# Shaping a nanobody against an acyl carrier protein

How does a binder grip a surface where acidic side chains sit beside exposed hydrophobic ones? Covering nonpolar groups is generally favorable, but taking water away from a carboxylate has a cost. This largely helical site on an acyl carrier protein from Clostridia poses both issues at once.

Target sequence: MVGIKGVIQLPESIFAKIKPVLEEQFIFEGELTLKTRFLEDLGADSLDIVQLLSDLEDMFDIKMPPEDLVNIQTVGDIVDYIARHTSPAQ

Starting nanobody (VHH): QVQLQESGGGLVQAGGSLRLSCAASGSFINIIVMGWYRQAPGKQRELVAAINDAGGLRYANSVKGRFTISRDNAANTVYLQMNSLKPEDTAVYYCNVLVLLPGGKLSEYWGQGTQVTVSS

All structures and changes in binding here are computed predictions, not laboratory observations. Numbering is sequential along each chain and follows no antibody scheme.

Initially, the binder's CDR1 and CDR2 loops meet target S46, L47, D48 and V50, while CDR3 meets target P66 and E67. Each trial edits the working design, meaning the highest-ranked binder so far.

## 1. N52H/K105F/L106F

In CDR2, N52 hydrogen-bonds to target S46 and rests against target L47. In CDR3, K105 contacts target E67, and L106 grazes target P66 and E67. The variant ranks lower, so the starting design stays.

No reliable binding pose emerges. Losing the hydrogen bond is a plausible cause, but so is placing two aromatic rings near an acidic residue.

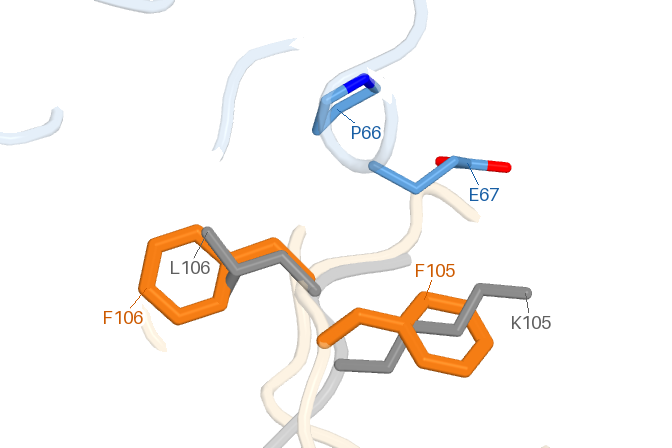
L106F and K105F are overlaid on the earlier pose near target P66 and E67, with old side chains gray, new ones orange and target residues blue. Here and below, any dashes link polar atoms that lie close in one sampled model; the text counts only contacts that most of the models share.

## 2. G56R/L98W/E108D

G56 in CDR2 only brushes target L47, while L98 and E108 in CDR3 lie against target P66. The modelled interface improves, and all three edits enter the working design.

R56 forms salt bridges with target D45 and D48. W98 keeps the proline contact and spreads over target I49, V50 and L53. D108 still meets target P66, although it lies near the like-charged E67. Elsewhere, binder L106 settles against target P66 and binder R58 leaves target L47. Charge pairing and broader hydrophobic burial probably both help, but this trial cannot divide the credit.

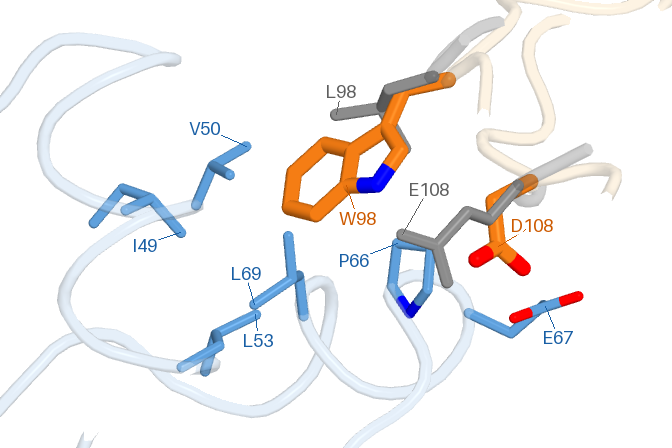
L98W and E108D are shown with target I49, V50, L53, P66 and E67.

## 3. D108Y

Binder D108 touches target P66, close to the negative charge of target E67. Predicted binding is far weaker with tyrosine, and aspartate stays.

The variant cannot be placed with confidence. Removing a possible repulsion is evidently not enough, perhaps because the ring is too bulky here.

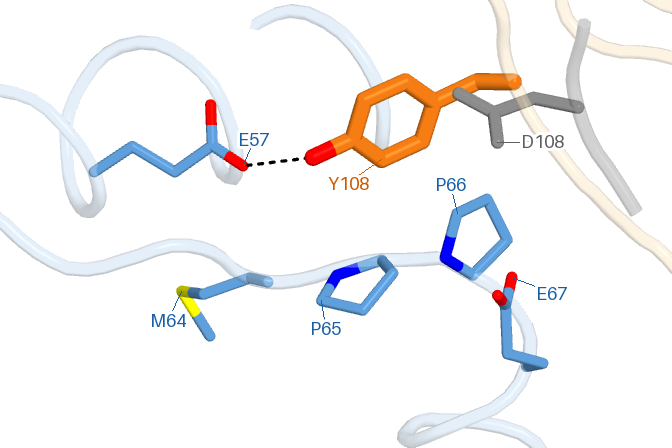
D108Y is shown among target E57, M64, P65, P66 and E67.

## 4. R56K/R58Y/W98I

Binder R56 pairs with target D45 and D48, R58 now hydrogen-bonds to target Q51, and W98 covers the hydrophobic patch around target V50. This combination ranks far lower and is dropped.

There is no dependable pose to inspect. Lysine keeps the charge but lacks arginine's broad guanidinium group, and isoleucine covers less surface than tryptophan. Either could matter, as could the tyrosine.

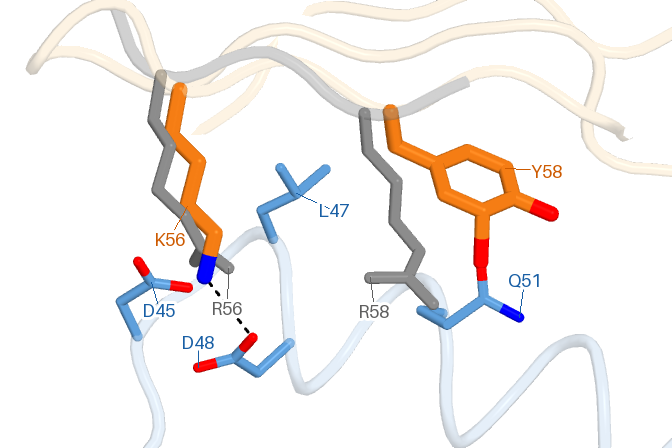
R56K and R58Y appear beside target D45, L47, D48 and Q51.

## 5. V33I

V33 in CDR1 nestles against target S46, L47 and V50. Adding a single methylene group is predicted to be very harmful, so valine remains.

The binding geometry becomes uncertain. A reasonable inference is that this position is closely fitted, making even a conservative edit costly.

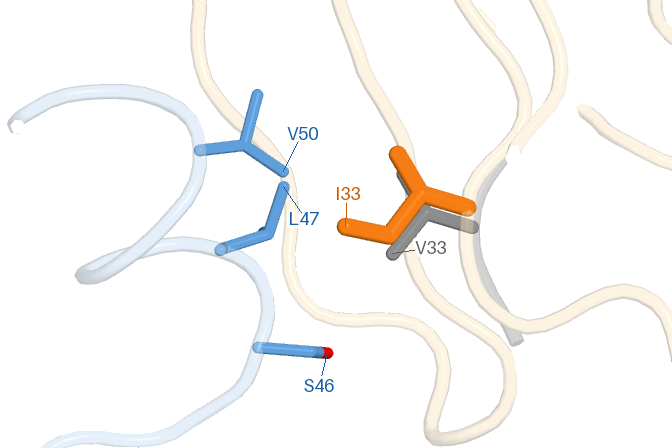
V33I is shown against target S46, L47 and V50.

## 6. S107R

S107 in CDR3 lies against target E67 and hydrogen-bonds to it. The ranking hardly moves, and the working design keeps serine.

R107 only skims target P66 and E67 and forms no salt bridge. A nearby opposite charge does not guarantee pairing, and the serine's hydrogen bond seems replaceable.

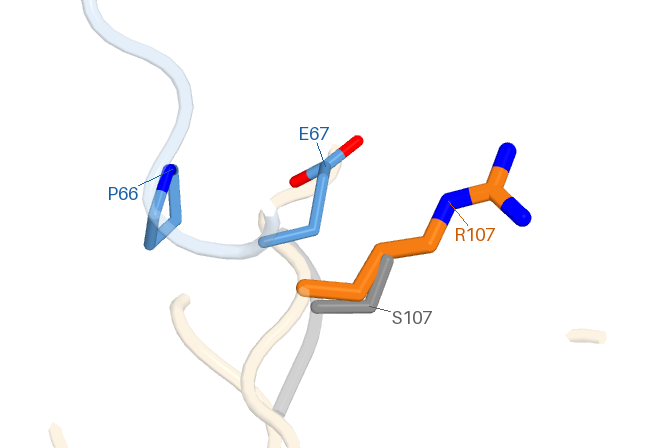
S107R appears near target P66 and E67.

## 7. N52V/L106I/S107V

Binder N52 and S107 hydrogen-bond to target S46 and E67 respectively, and L106 leans on target P66. The modelled interface deteriorates sharply, and the variant is discarded.

No convincing pose is found. Valine side chains can make neither hydrogen bond. Since trial 6 tolerates losing the serine, suspicion falls more on N52V, though that edit is not isolated.

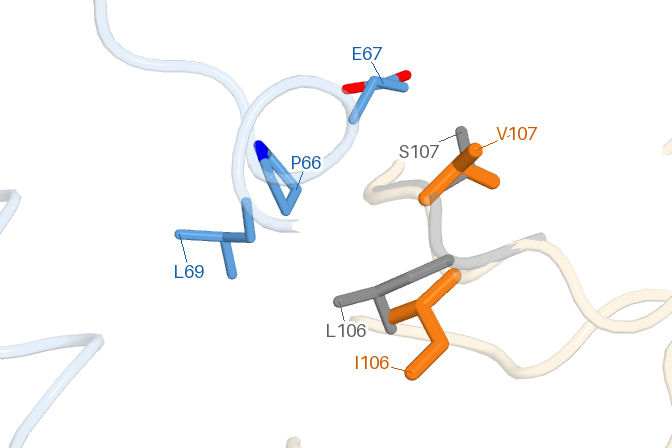
L106I and S107V are overlaid on the earlier pose beside target P66, E67 and L69.

## 8. R56Y

Binder R56 bridges target D45 and D48. With tyrosine in its place, predicted binding is much weaker, so arginine stays.

Although the new contacts are uncertain, this single edit shows that position 56 matters in the model. The likely reason is that a neutral ring cannot compensate two neighboring carboxylates.

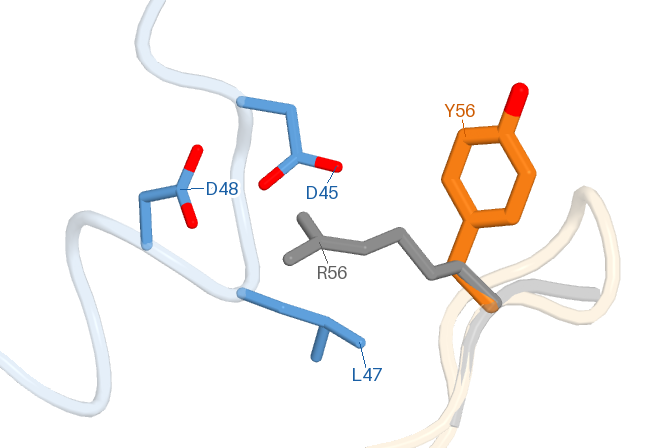
R56Y is laid onto the earlier pose with target D45, L47 and D48.

## 9. R56Y/L57F/D108R

Binder R56 holds the target's aspartate pair, L57 grazes target L47, and D108 sits by target P66 and E67. The result ranks far below the working design and is set aside.

Its placement is unreliable. R56Y alone could account for the loss, so we learn only that the other edits, including a positive charge at position 108, do not rescue it.

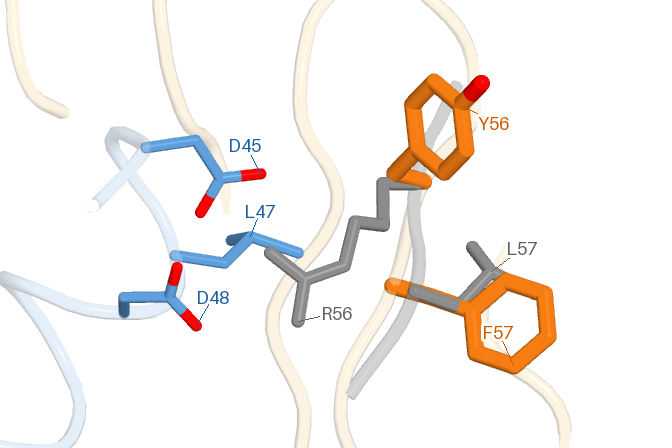
R56Y and L57F are superimposed on the earlier pose near target D45, L47 and D48.

## 10. L106I

L106 in CDR3 rests on target P66. The switch to its isomer is predicted to be helpful, and I106 joins the working design.

Isoleucine makes only glancing contact with target P66 and E67, so the contacts do not explain the gain. The result does suggest that the loss in trial 7 comes from one or both valines.

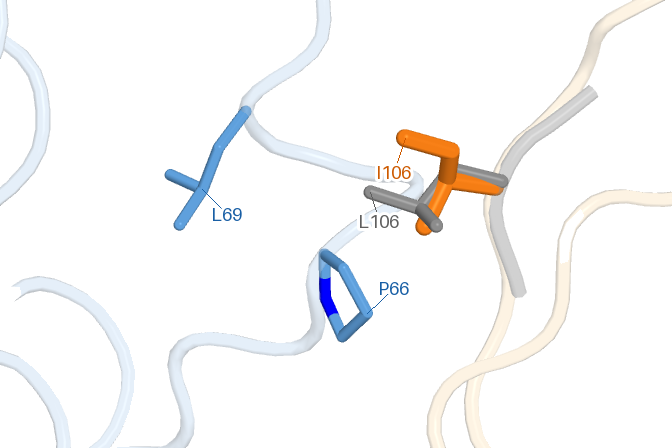
L106I is shown with target P66 and L69.

## 11. R56S/W98L/I106L

Binder R56 pairs with target D45 and D48 and touches target L47. W98 spans the hydrophobic patch, and I106 skims target P66 and E67. The modelled interface deteriorates greatly, and none of these edits is kept.

S56 makes no salt bridges, L98 retains only target P66, and L106 remains peripheral. The hydrogen bonds from binder Q44 to target D61 and from binder S107 to target E67 also vanish. Giving up both charge pairing and hydrophobic coverage probably explains much of the loss.

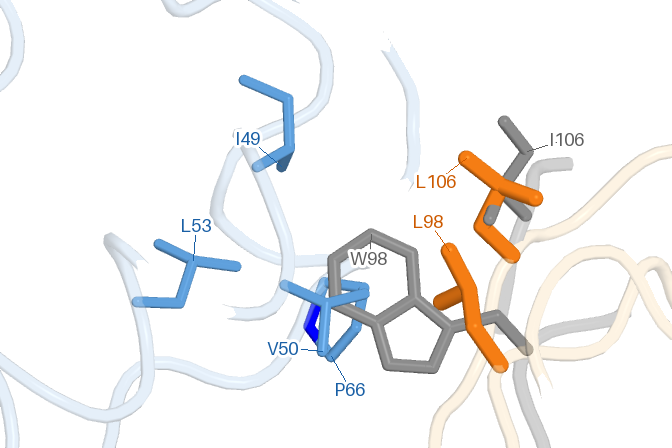
W98L and I106L appear with target I49, V50, L53 and P66.

## 12. I32L/V33S/R56Y

In CDR1, I32 brushes target S46 and V33 contacts target S46, L47 and V50, while R56 supplies the CDR2 salt bridges. Together the edits are predicted to be strongly harmful, leaving the working design unchanged.

No trustworthy pose results. Serine may cover the nonpolar surface poorly, but R56Y is already damaging by itself.

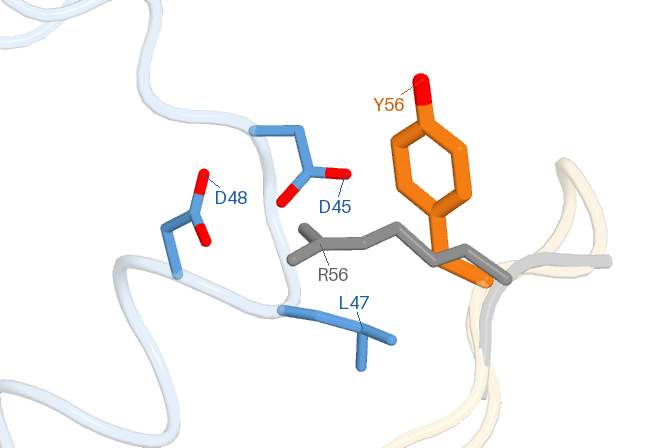
R56Y is overlaid on the earlier pose beside target D45, L47 and D48.

## 13. I51V/A54G/R58L

All three positions lie in CDR2. I51 grazes target L47, A54 has no lasting contact, and R58 by now simply rests against target Q51. Predicted binding is stronger, and this becomes the working design.

L58 contacts both target L47 and Q51, whereas V51 and G54 gain nothing directly. Binder I106 gains contact with target P66, while binder V33 loses target S46 and the binder's framework L47 loses target Q51. Leucine plausibly suits the target's exposed leucine better than an unpaired arginine does, though the other edits may help by adjusting the loop.

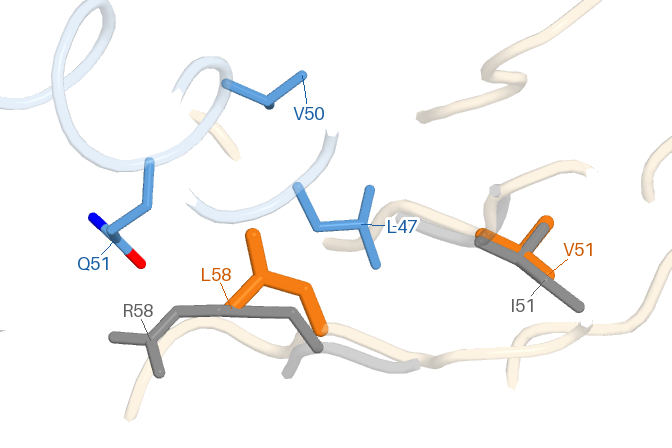
R58L and I51V are shown near target L47, V50 and Q51.

## 14. V33W/W98V/S107M

Binder V33 touches target L47 and V50, W98 covers the adjoining patch, and S107 hydrogen-bonds to target E67. The variant ranks much lower and is not retained.

The model settles on no clear pose. Exchanging the large and small side chains may crowd position 33 while leaving a gap at 98, and methionine's effect is unknown.

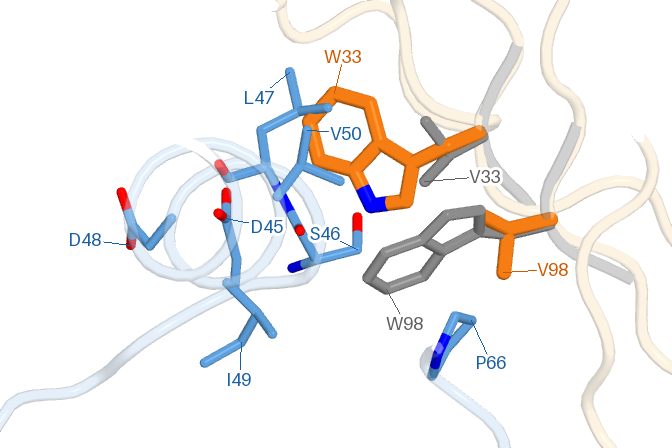
W98V and V33W are laid onto the earlier pose with target D45 through V50 and P66.

## 15. N30I/L57M/K105I

N30 in CDR1 and K105 in CDR3 have no persistent target contact at this stage, and L57 only brushes target L47. The edits are predicted to be harmless but bring no gain, so they are not carried forward.

The replacements stay just as peripheral, which probably explains the tolerance. Binder I106 loses its contact with target P66 at no evident cost.

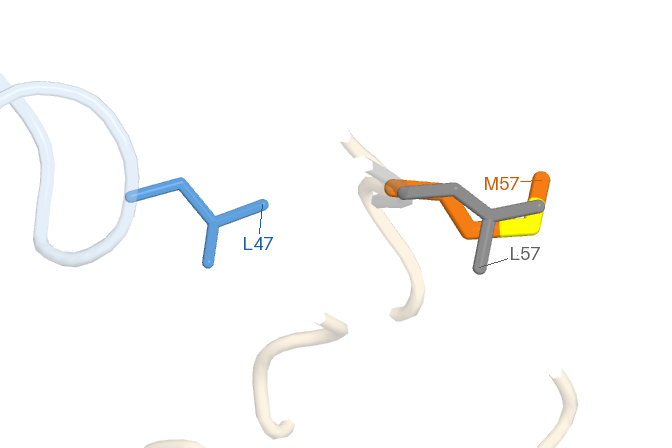
L57M appears beside target L47.

## 16. N30I

Binder N30, which lacks a regular partner on the target, is now edited alone. Predicted binding is essentially unchanged, and asparagine stays.

I30 finds no partner either, and binder I106 again slips from target P66. Position 30 appears to lie outside the interface.

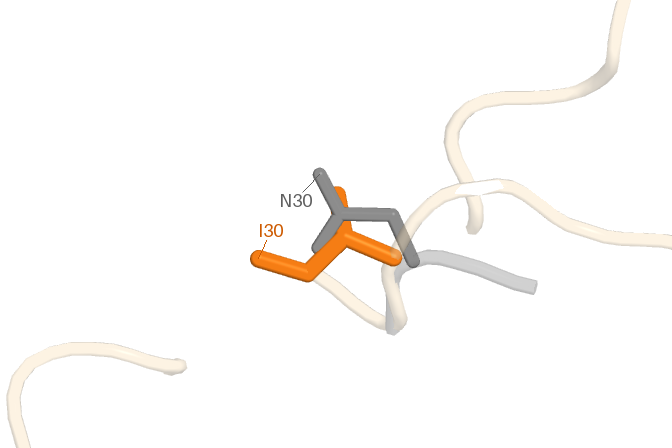
N30I is shown with no target residue close enough to draw.

## 17. V33I/A50L/L58Y

Binder V33 contacts target L47 and V50, A50 in CDR2 grazes target L47, and L58 meets target L47 and Q51. The modelled interface deteriorates severely, and the working design stands.

I33 adds contact with target S46, L50 presses against target L47 and V50, and Y58 keeps leucine's partners. However, binder W98 loses target I49, binder L47 loses target V50, and binder Q44 loses its hydrogen bond to target D61. The added bulk may displace the target, consistent with trial 5: local contacts can grow while the overall fit suffers.

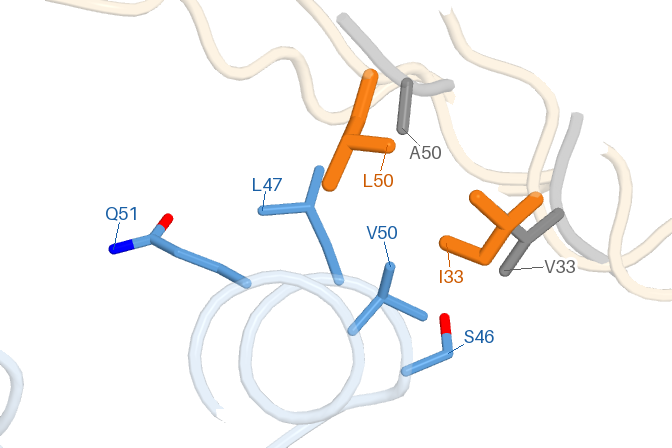
V33I and A50L are shown with target S46, L47, V50 and Q51.

## What this target wants from a binder

The best design comes from trial 13 and carries I51V/A54G/G56R/R58L/L98W/L106I/E108D. It ranks far higher than the start, although its interface is predicted with only moderate confidence.

Final sequence: QVQLQESGGGLVQAGGSLRLSCAASGSFINIIVMGWYRQAPGKQRELVAAVNDGGRLLYANSVKGRFTISRDNAANTVYLQMNSLKPEDTAVYYCNVWVLLPGGKISDYWGQGTQVTVSS

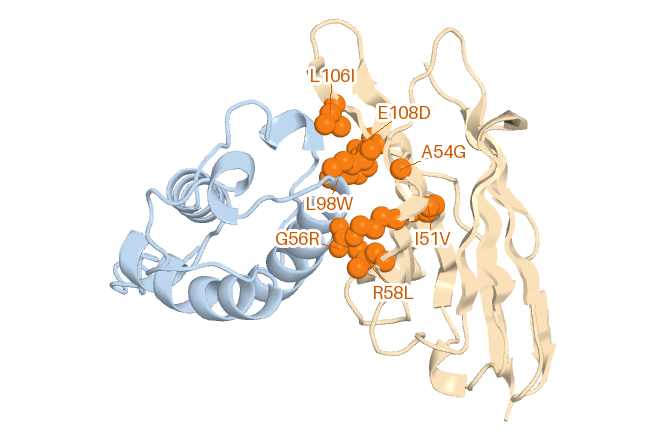
The final complex shows the target in pale blue and the binder in pale orange, with side chains that differ from the start as orange spheres.

The predictions favor arginine at binder position 56 to pair with target D45 and D48, and tryptophan at 98 to cover target I49, V50, L53 and P66. Around target L47, they favor modest side chains: valine at 33, leucine at 58, and asparagine at 52, which hydrogen-bonds to target S46. Single edits support the choices at 33 and 56, whereas those at 52, 58 and 98 rest on combined edits.

At the rim, binder I106 and D108 meet target P66, while binder S107 and Q44 hydrogen-bond to target E67 and D61. Like charges remain close, binder D108 to target E67 and binder R45 to target K63, but no trial shows a benefit from removing them.

The predictions argue against losing the positive charge at 56, shrinking 98, placing tyrosine at 108, or enlarging the side chains around position 33 that already fit target L47 and V50.